# Editing a nanobody against a YdeI/OmpD-associated protein

The target is a bacterial YdeI/OmpD-associated family protein.

Target sequence: KSGAKVELKKTEEYEMPVELQEQLDQNSNLKEAFYNLTPGRQRQYIYYISQAKRPATRVSRIEKYIDHILDGKGLNDE

Starting nanobody: QVQLQESGGGLVQAGGSLRLSCAASGRTLSGLVMGWFRQAPGKEREFVAAVLLSGRTTYYADSVKGRFTISRDNAKNTVFLQMNSLKPEDTAVYYCAGGFLTRRRERPEEYQYWGKGTQVTVSS

Modelled complex:
């Protein structure tokens, strides 16, 4: 199977937010950029997005950092 | 597999307003970046506005900032463009487009789904 669907298994110490997984599954450019990040940076994004209790907030957090992810940057990078 | 259909175009006097709608069928818009583009005769298709998945993040061409507002209602599978203070220079066919999250959301080639367009004509 493709790695997109099993991204949570590759980072199984991280609880992948459903909303992030859906975006990675549908958007190969974003998936490539996300998994090219270091594991620490991946964990930072997963944690940040997951802290939101509401699905709409999790989606907002993804879209807030979409440019950082696509640029290979971590959450705190400029 | 997404069909996009624009409506709300027409003839309006300069200074007037129009509200364009874009209804989607086939699949939901909720996972897509949605945008509006326009094309005047003899010109290349140009970016007007984009709205990201949640509706919170929007982008505008400089020529329309402050006058146009893009919005989306994911429950109704619909995107809108409110156009105020219209100028003759806004005359064009307006196209609704859908695509995936991208850095280059102003580029038409980044969008996979397109409507047929609706004519907006602004008279002086």
């Amino acid at each position: 199977k493709s790695g997109a669907k099993v991204e949570l298994k590759k980072t199984e110490e991280y609880e992948m937010p459903v909303e992030l997984q859906e975006q990675l599954d549908q958007n190969s450019n974003l998936k490539e950029a996300f998994y090219n990040l270091t594991p620490g940076r991946q964990r930072q994004y997963i944690y940040y997005i997951s802290q939101a209790k509401r699905p709409a907030t999790r989606v907002s957090r993804i879209e807030k950092y979409i440019d950082h992810i696509l640029d290979g940057k971590g959450l705190n990078d400029e | 597999q997404v069909q996009l259909q624009e409506s709300g175009g027409g003839l309006v006097q300069a200074g007037g307003s129009l509200r364009l709608s874009c209804a989607a069928s086939g699949r939901t818009l909720s996972g897509l970046v949605m945008g509006w583009f326009r094309q005047a005769p003899g010109k290349e298709r140009e970016f007007v506005a984009a709205v990201l998945l949640s509706g919170r993040t929007t982008y505008y061409a400089d020529s329309v900032k402050g006058r146009f507002t893009i919005s989306r209602d994911n429950a109704k599978n619909t995107v809108f463009l409110q156009m105020n203070s219209l100028k003759p220079e806004d005359t064009a066919v307006y196209y609704c487009a859908g695509g995936f999250l991208t850095r280059r959301r102003e580029r038409p080639e980044e969008y996979q789904y397109w409507g047929k367009g609706t004519q907006v004509t602004v008279s002086s």

Every structure and every effect on binding described here is computed rather than measured.

## Around CDR1 and CDR2

Ser54, in the binder's CDR2 loop (numbering is sequential along each chain), hydrogen-bonds to target Glu63 through both backbone and side chain. Is the Ser54 to Ala mutant a stronger binder?

Prediction: No, it is weaker, so serine stays. The mutant has no reliable modelled position on the target. Alanine lacks the hydroxyl, which suggests that the side-chain hydrogen bond matters.

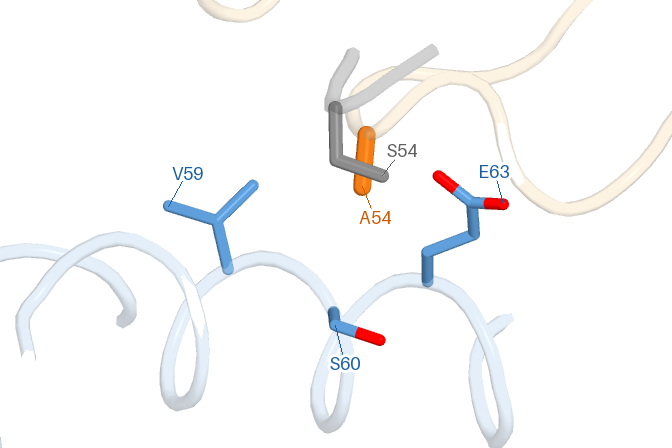
Ser54 to Ala, with the old side chain gray, the new one orange, and target Val59, Ser60 and Glu63 blue. In every panel, a dashed line is a polar contact in that particular model; the discussion ignores those that don't recur across predictions.

In the binder's CDR1, Gly31 only grazes target Gln23. Does Gly31 to Asn strengthen binding?

Prediction: Yes, it does, and this becomes the best design so far. Asn31 hydrogen-bonds to target Glu22 through its side chain, and to Gln23 and Gln26 through its backbone. A small amide probably makes use of polar partners that glycine leaves idle.

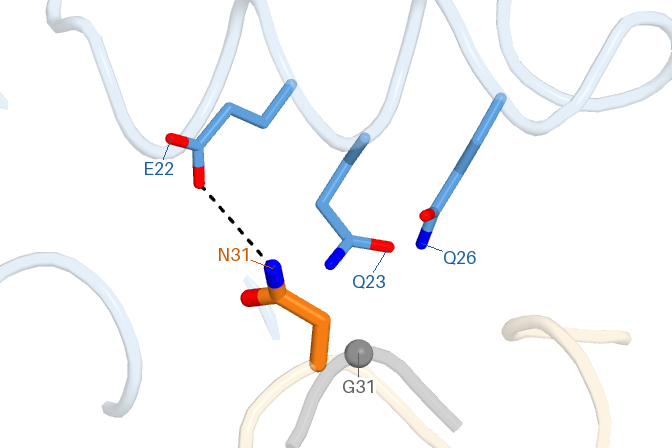
Gly31 to Asn, beside target Glu22, Gln23 and Gln26.

Binder Leu53, in CDR2, rests against target Val59 and makes a backbone hydrogen bond to Glu63. Good or bad for binding: Leu53 to Pro?

Prediction: Bad, so leucine stays. Pro53 lies against Glu63, but both old contacts disappear, as does a salt bridge from binder Arg103 to target Asp67. Proline has no backbone NH to donate, and in this design it may also shift the loop.

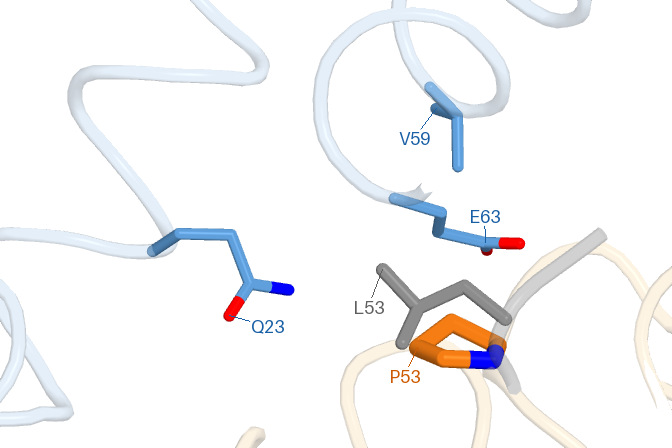
Leu53 to Pro, with target Gln23, Val59 and Glu63.

Take the same leucine, with its side chain on Val59. Is the Leu53 to Gly mutant a stronger binder?

Prediction: No, it is far weaker, and no convincing complex emerges. Glycine likely gives up the hydrophobic contact while loosening the loop.

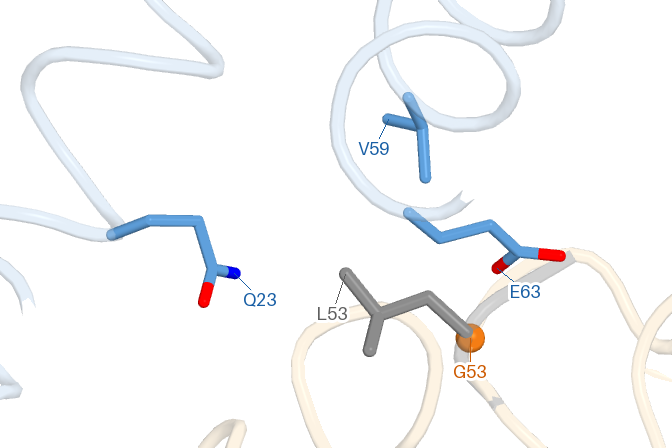
Leu53 to Gly, laid onto the earlier pose, with target Gln23, Val59 and Glu63.

Now put an aromatic ring where leucine meets Val59. Does Leu53 to Tyr strengthen binding?

Prediction: No, binding gets much weaker. The binder's placement is uncertain, but the ring may be too bulky for this spot.

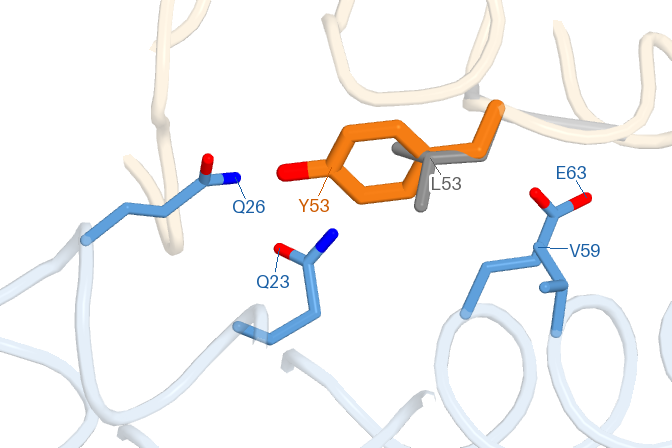
Leu53 to Tyr, laid onto the earlier pose, with target Gln23, Gln26, Val59 and Glu63.

## The target's acidic side chains

Arg105, in the binder's CDR3, forms a salt bridge with target Asp67. Good or bad for binding: Arg105 to Trp?

Prediction: Good, and Trp105 joins Asn31 in the best design so far. The tryptophan makes no lasting target contact, so local contacts do not explain the gain. Elsewhere, binder Arg27 gains a salt bridge to target Glu22, and Asn31 settles against target Glu19 and hydrogen-bonds to its backbone. Packing is lost between binder Phe100 and target Asn27, and between binder Arg103 and Asp67. Perhaps the binder shifts in a way that favors CDR1.

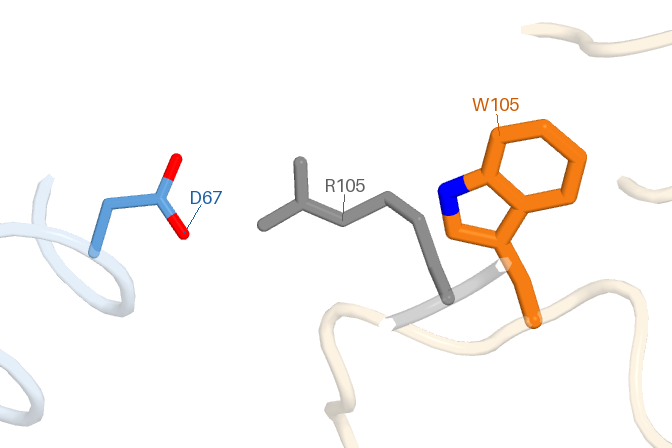
Arg105 to Trp, with target Asp67.

Consider that salt bridge from Arg27, in CDR1, to target Glu22. Is the Arg27 to Lys mutant a stronger binder?

Prediction: No, it is far weaker, with no dependable binding geometry. Lysine keeps the charge, so arginine's reach and its broad hydrogen-bonding group probably count too.

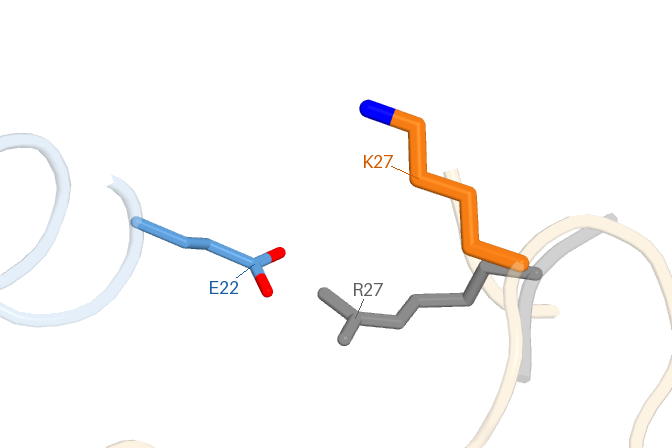
Arg27 to Lys, laid onto the earlier pose, with target Glu22.

Return to binder Ser54 and its hydrogen bonds to target Glu63. Does Ser54 to Arg strengthen binding?

Prediction: No, binding gets much weaker, and the complex is poorly defined. Opposite charges attract, but arginine may not fit. Together with the alanine result, this points to a need for a small hydrogen-bond donor.

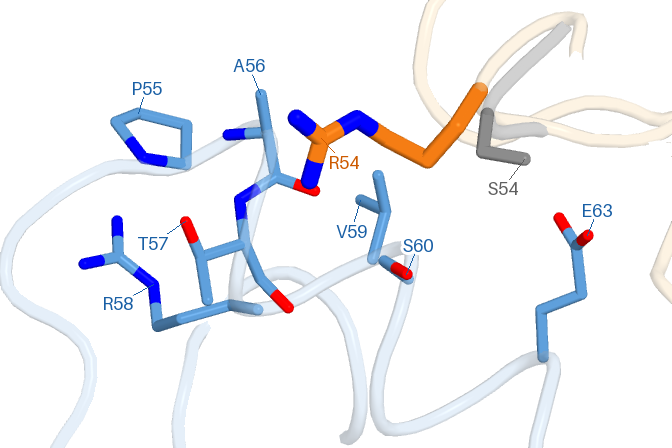
Ser54 to Arg, laid onto the earlier pose, with target Pro55 through Ser60 and Glu63.

In CDR3, binder Arg103 forms salt bridges with target Asp67 and Asp71, hydrogen-bonds to the Asp67 backbone and leans on Leu70. Good or bad for binding: Arg103 to Asn?

Prediction: Very bad. The mutant cannot be placed reliably. Short, neutral asparagine cannot form salt bridges and presumably fails to span this stretch of helix.

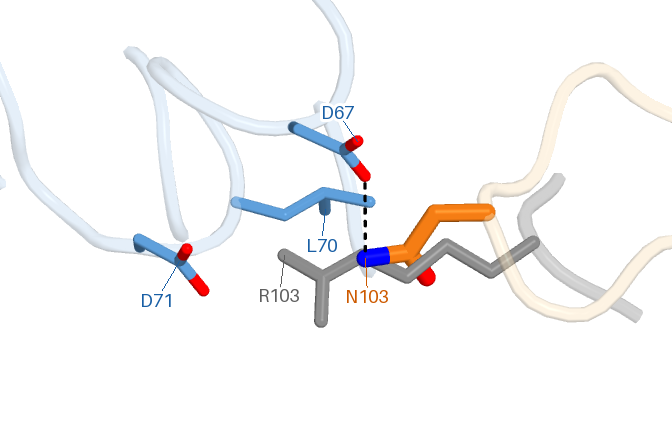
Arg103 to Asn, with target Asp67, Leu70 and Asp71.

## The helices facing CDR1 and CDR2

Binder Asn31 hydrogen-bonds to target Glu19, Glu22 and Gln23, while Leu52, in CDR2, lies against target Glu63. Is the mutant combining Asn31 to Tyr and Leu52 to Met a stronger binder?

Prediction: No, it is far weaker, and no clear bound arrangement appears. Tyrosine may disrupt the close polar network, though its effect cannot be separated from methionine's.

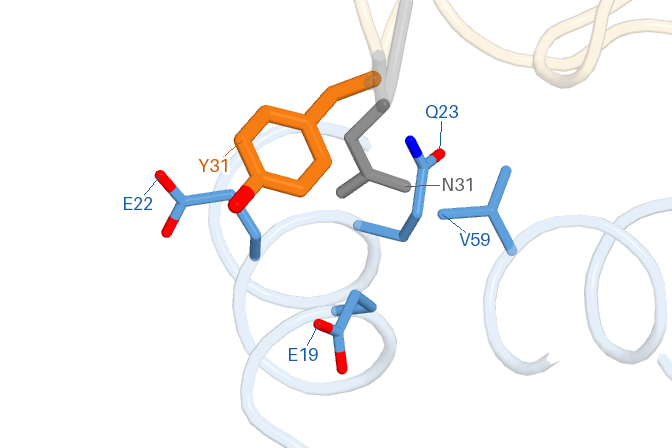
Asn31 to Tyr, with target Glu19, Glu22, Gln23 and Val59.

Binder Leu53 still touches target Val59, with its backbone bonded to Glu63. Does Leu53 to Lys strengthen binding?

Prediction: No, binding gets much weaker, leaving the binder's position in doubt. Despite the nearby glutamate, this side chain seems to face valine, a poor partner for a charge.

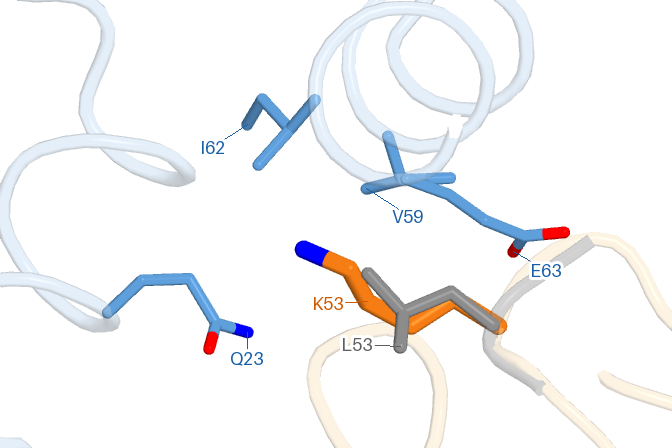
Leu53 to Lys, laid onto the earlier pose, with target Gln23, Val59, Ile62 and Glu63.

Along CDR2 from the leucine on Val59 is binder Arg56, which has no persistent target contact. Good or bad for binding: Leu53 to Pro together with Arg56 to Asp?

Prediction: Good, and both edits enter the best design so far. Pro53 loses the backbone bond to Glu63 but this time keeps the Val59 contact. Asp56 finds no regular partner on the target, and the contacts leave the gain unexplained. The earlier proline mutant lacks both Asp56 and Trp105, so either might change how the loop sits, and neither new edit can take sole credit.

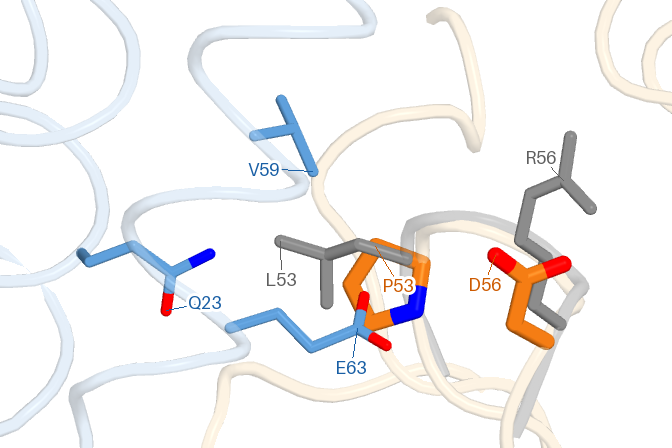
Leu53 to Pro and Arg56 to Asp, with target Gln23, Val59 and Glu63.

It is now binder Pro53 that rests on target Val59. Is the Pro53 to Tyr mutant a stronger binder?

Prediction: No, it is far weaker and yields no trustworthy complex. Tyrosine fares poorly in place of either leucine or proline, consistent with limited room.

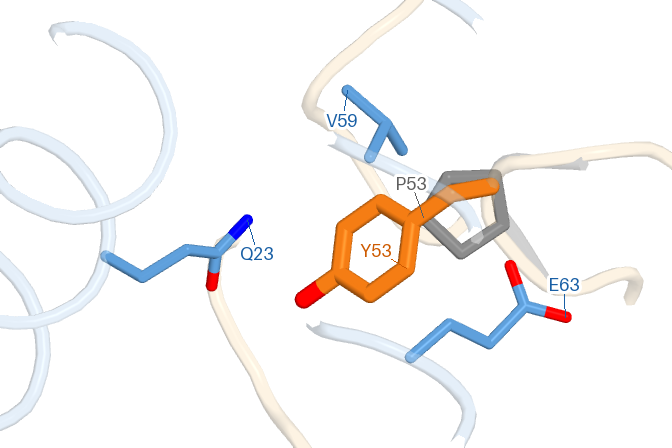
Pro53 to Tyr, laid onto the earlier pose, with target Gln23, Val59 and Glu63.

Binder Asn31 retains its bonds to target Glu19, Glu22 and Gln23, and binder Leu52 its contact with Glu63. Does Asn31 to His, together with Leu52 to Arg, strengthen binding?

Prediction: No, binding gets much weaker. His31 keeps the backbone bond to Gln23 and touches target Val59, but asparagine's other hydrogen bonds vanish. Arg52 lies against Glu63 without forming a salt bridge. The lost bonds are a plausible cause, although either edit could contribute.

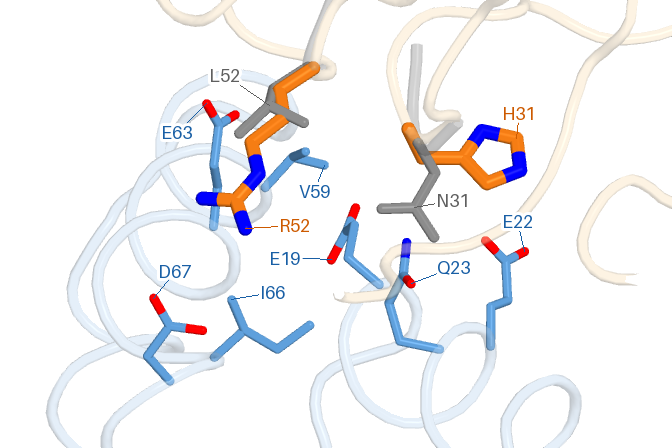
Asn31 to His and Leu52 to Arg, with target residues including Glu19, Glu22, Gln23, Val59 and Glu63.

Now change only the asparagine within that network at Glu19, Glu22 and Gln23. Good or bad for binding: Asn31 to Arg?

Prediction: Very bad, with no settled placement on the target. Even beside glutamates, a compact amide's geometry appears to matter more than positive charge.

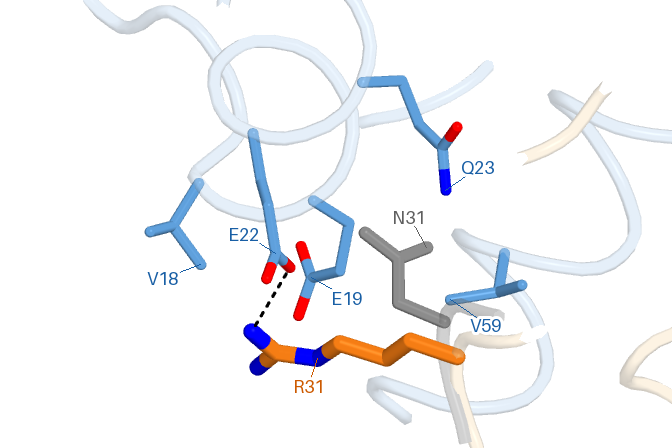
Asn31 to Arg, with target Val18, Glu19, Glu22, Gln23 and Val59.

Start again with binder Asn31 in its polar network and Leu52 on target Glu63. Is the mutant combining Asn31 to Val and Leu52 to Gly a stronger binder?

Prediction: No, it is far weaker. Val31 touches target Glu22 but retains only the backbone hydrogen bond to Gln23, and Gly52 hardly reaches Glu63. Binder Thr57 gains a hydrogen bond to Glu63, while binder Arg103 loses its bond to the backbone of target Asp67. Lost hydrogen bonds and lost packing may share the blame.

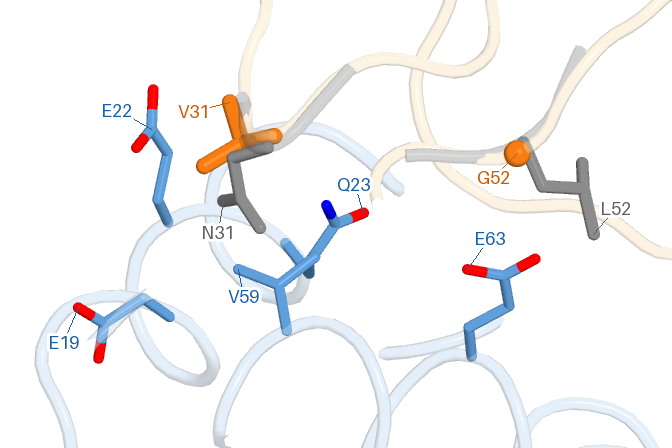
Asn31 to Val and Leu52 to Gly, with target Glu19, Glu22, Gln23, Val59 and Glu63.

Binder Pro53 offers a nonpolar surface to target Val59. Does Pro53 to Ile strengthen binding?

Prediction: No, binding gets much weaker, and there are no reliable contacts to explain why. Since leucine is tolerated earlier, isoleucine's branching next to the backbone may be the difficulty.

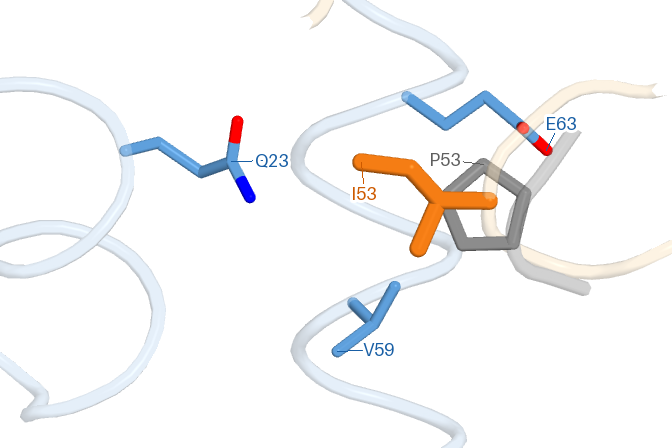
Pro53 to Ile, with target Gln23, Val59 and Glu63.

## The whole interface

The best design overall carries Gly31 to Asn, Leu53 to Pro, Arg56 to Asp and Arg105 to Trp. Its interface is modelled with confidence, and it is predicted to bind far better than the starting nanobody.

Final sequence: QVQLQESGGGLVQAGGSLRLSCAASGRTLSNLVMGWFRQAPGKEREFVAAVLPSGDTTYYADSVKGRFTISRDNAKNTVFLQMNSLKPEDTAVYYCAGGFLTRRWERPEEYQYWGKGTQVTVSS

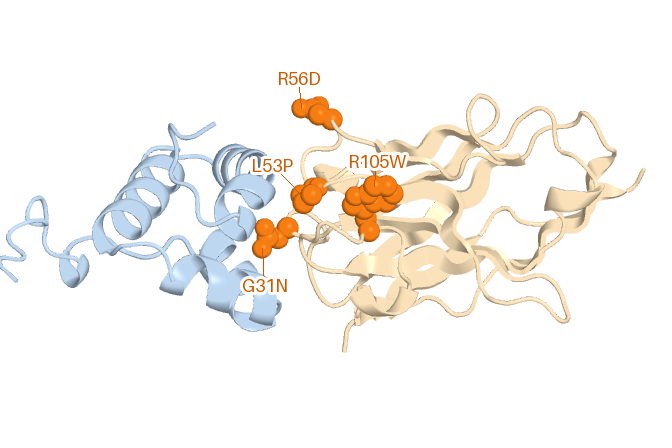
The final complex, with the target pale blue, the binder pale orange and the side chains that differ from the start as orange spheres.

What does this target want from a binder? The predictions favor side chains closely fitted to its acidic helices. In CDR1, that means Arg27 for target Glu22 and the small amide of Asn31 for Glu19, Glu22 and Gln23.

In CDR2, they favor the small hydroxyl of Ser54 at target Glu63 and a suitably shaped nonpolar residue at 53 against Val59: leucine, or proline when Asp56 and Trp105 are present. Binder Leu52 also covers Glu63, though it is never edited alone.

In CDR3, they favor the long, positive Arg103 across target Asp67, Leu70 and Asp71. The binder's untested Phe100 and Leu101 add packing, the first around target Gln23 and Gln26, the second reaching Ile62 and Ile66.

The predictions argue against bulky replacements at binder position 31, against glycine, tyrosine, lysine or isoleucine at 53, and against adding positive charge merely because an acidic residue is near.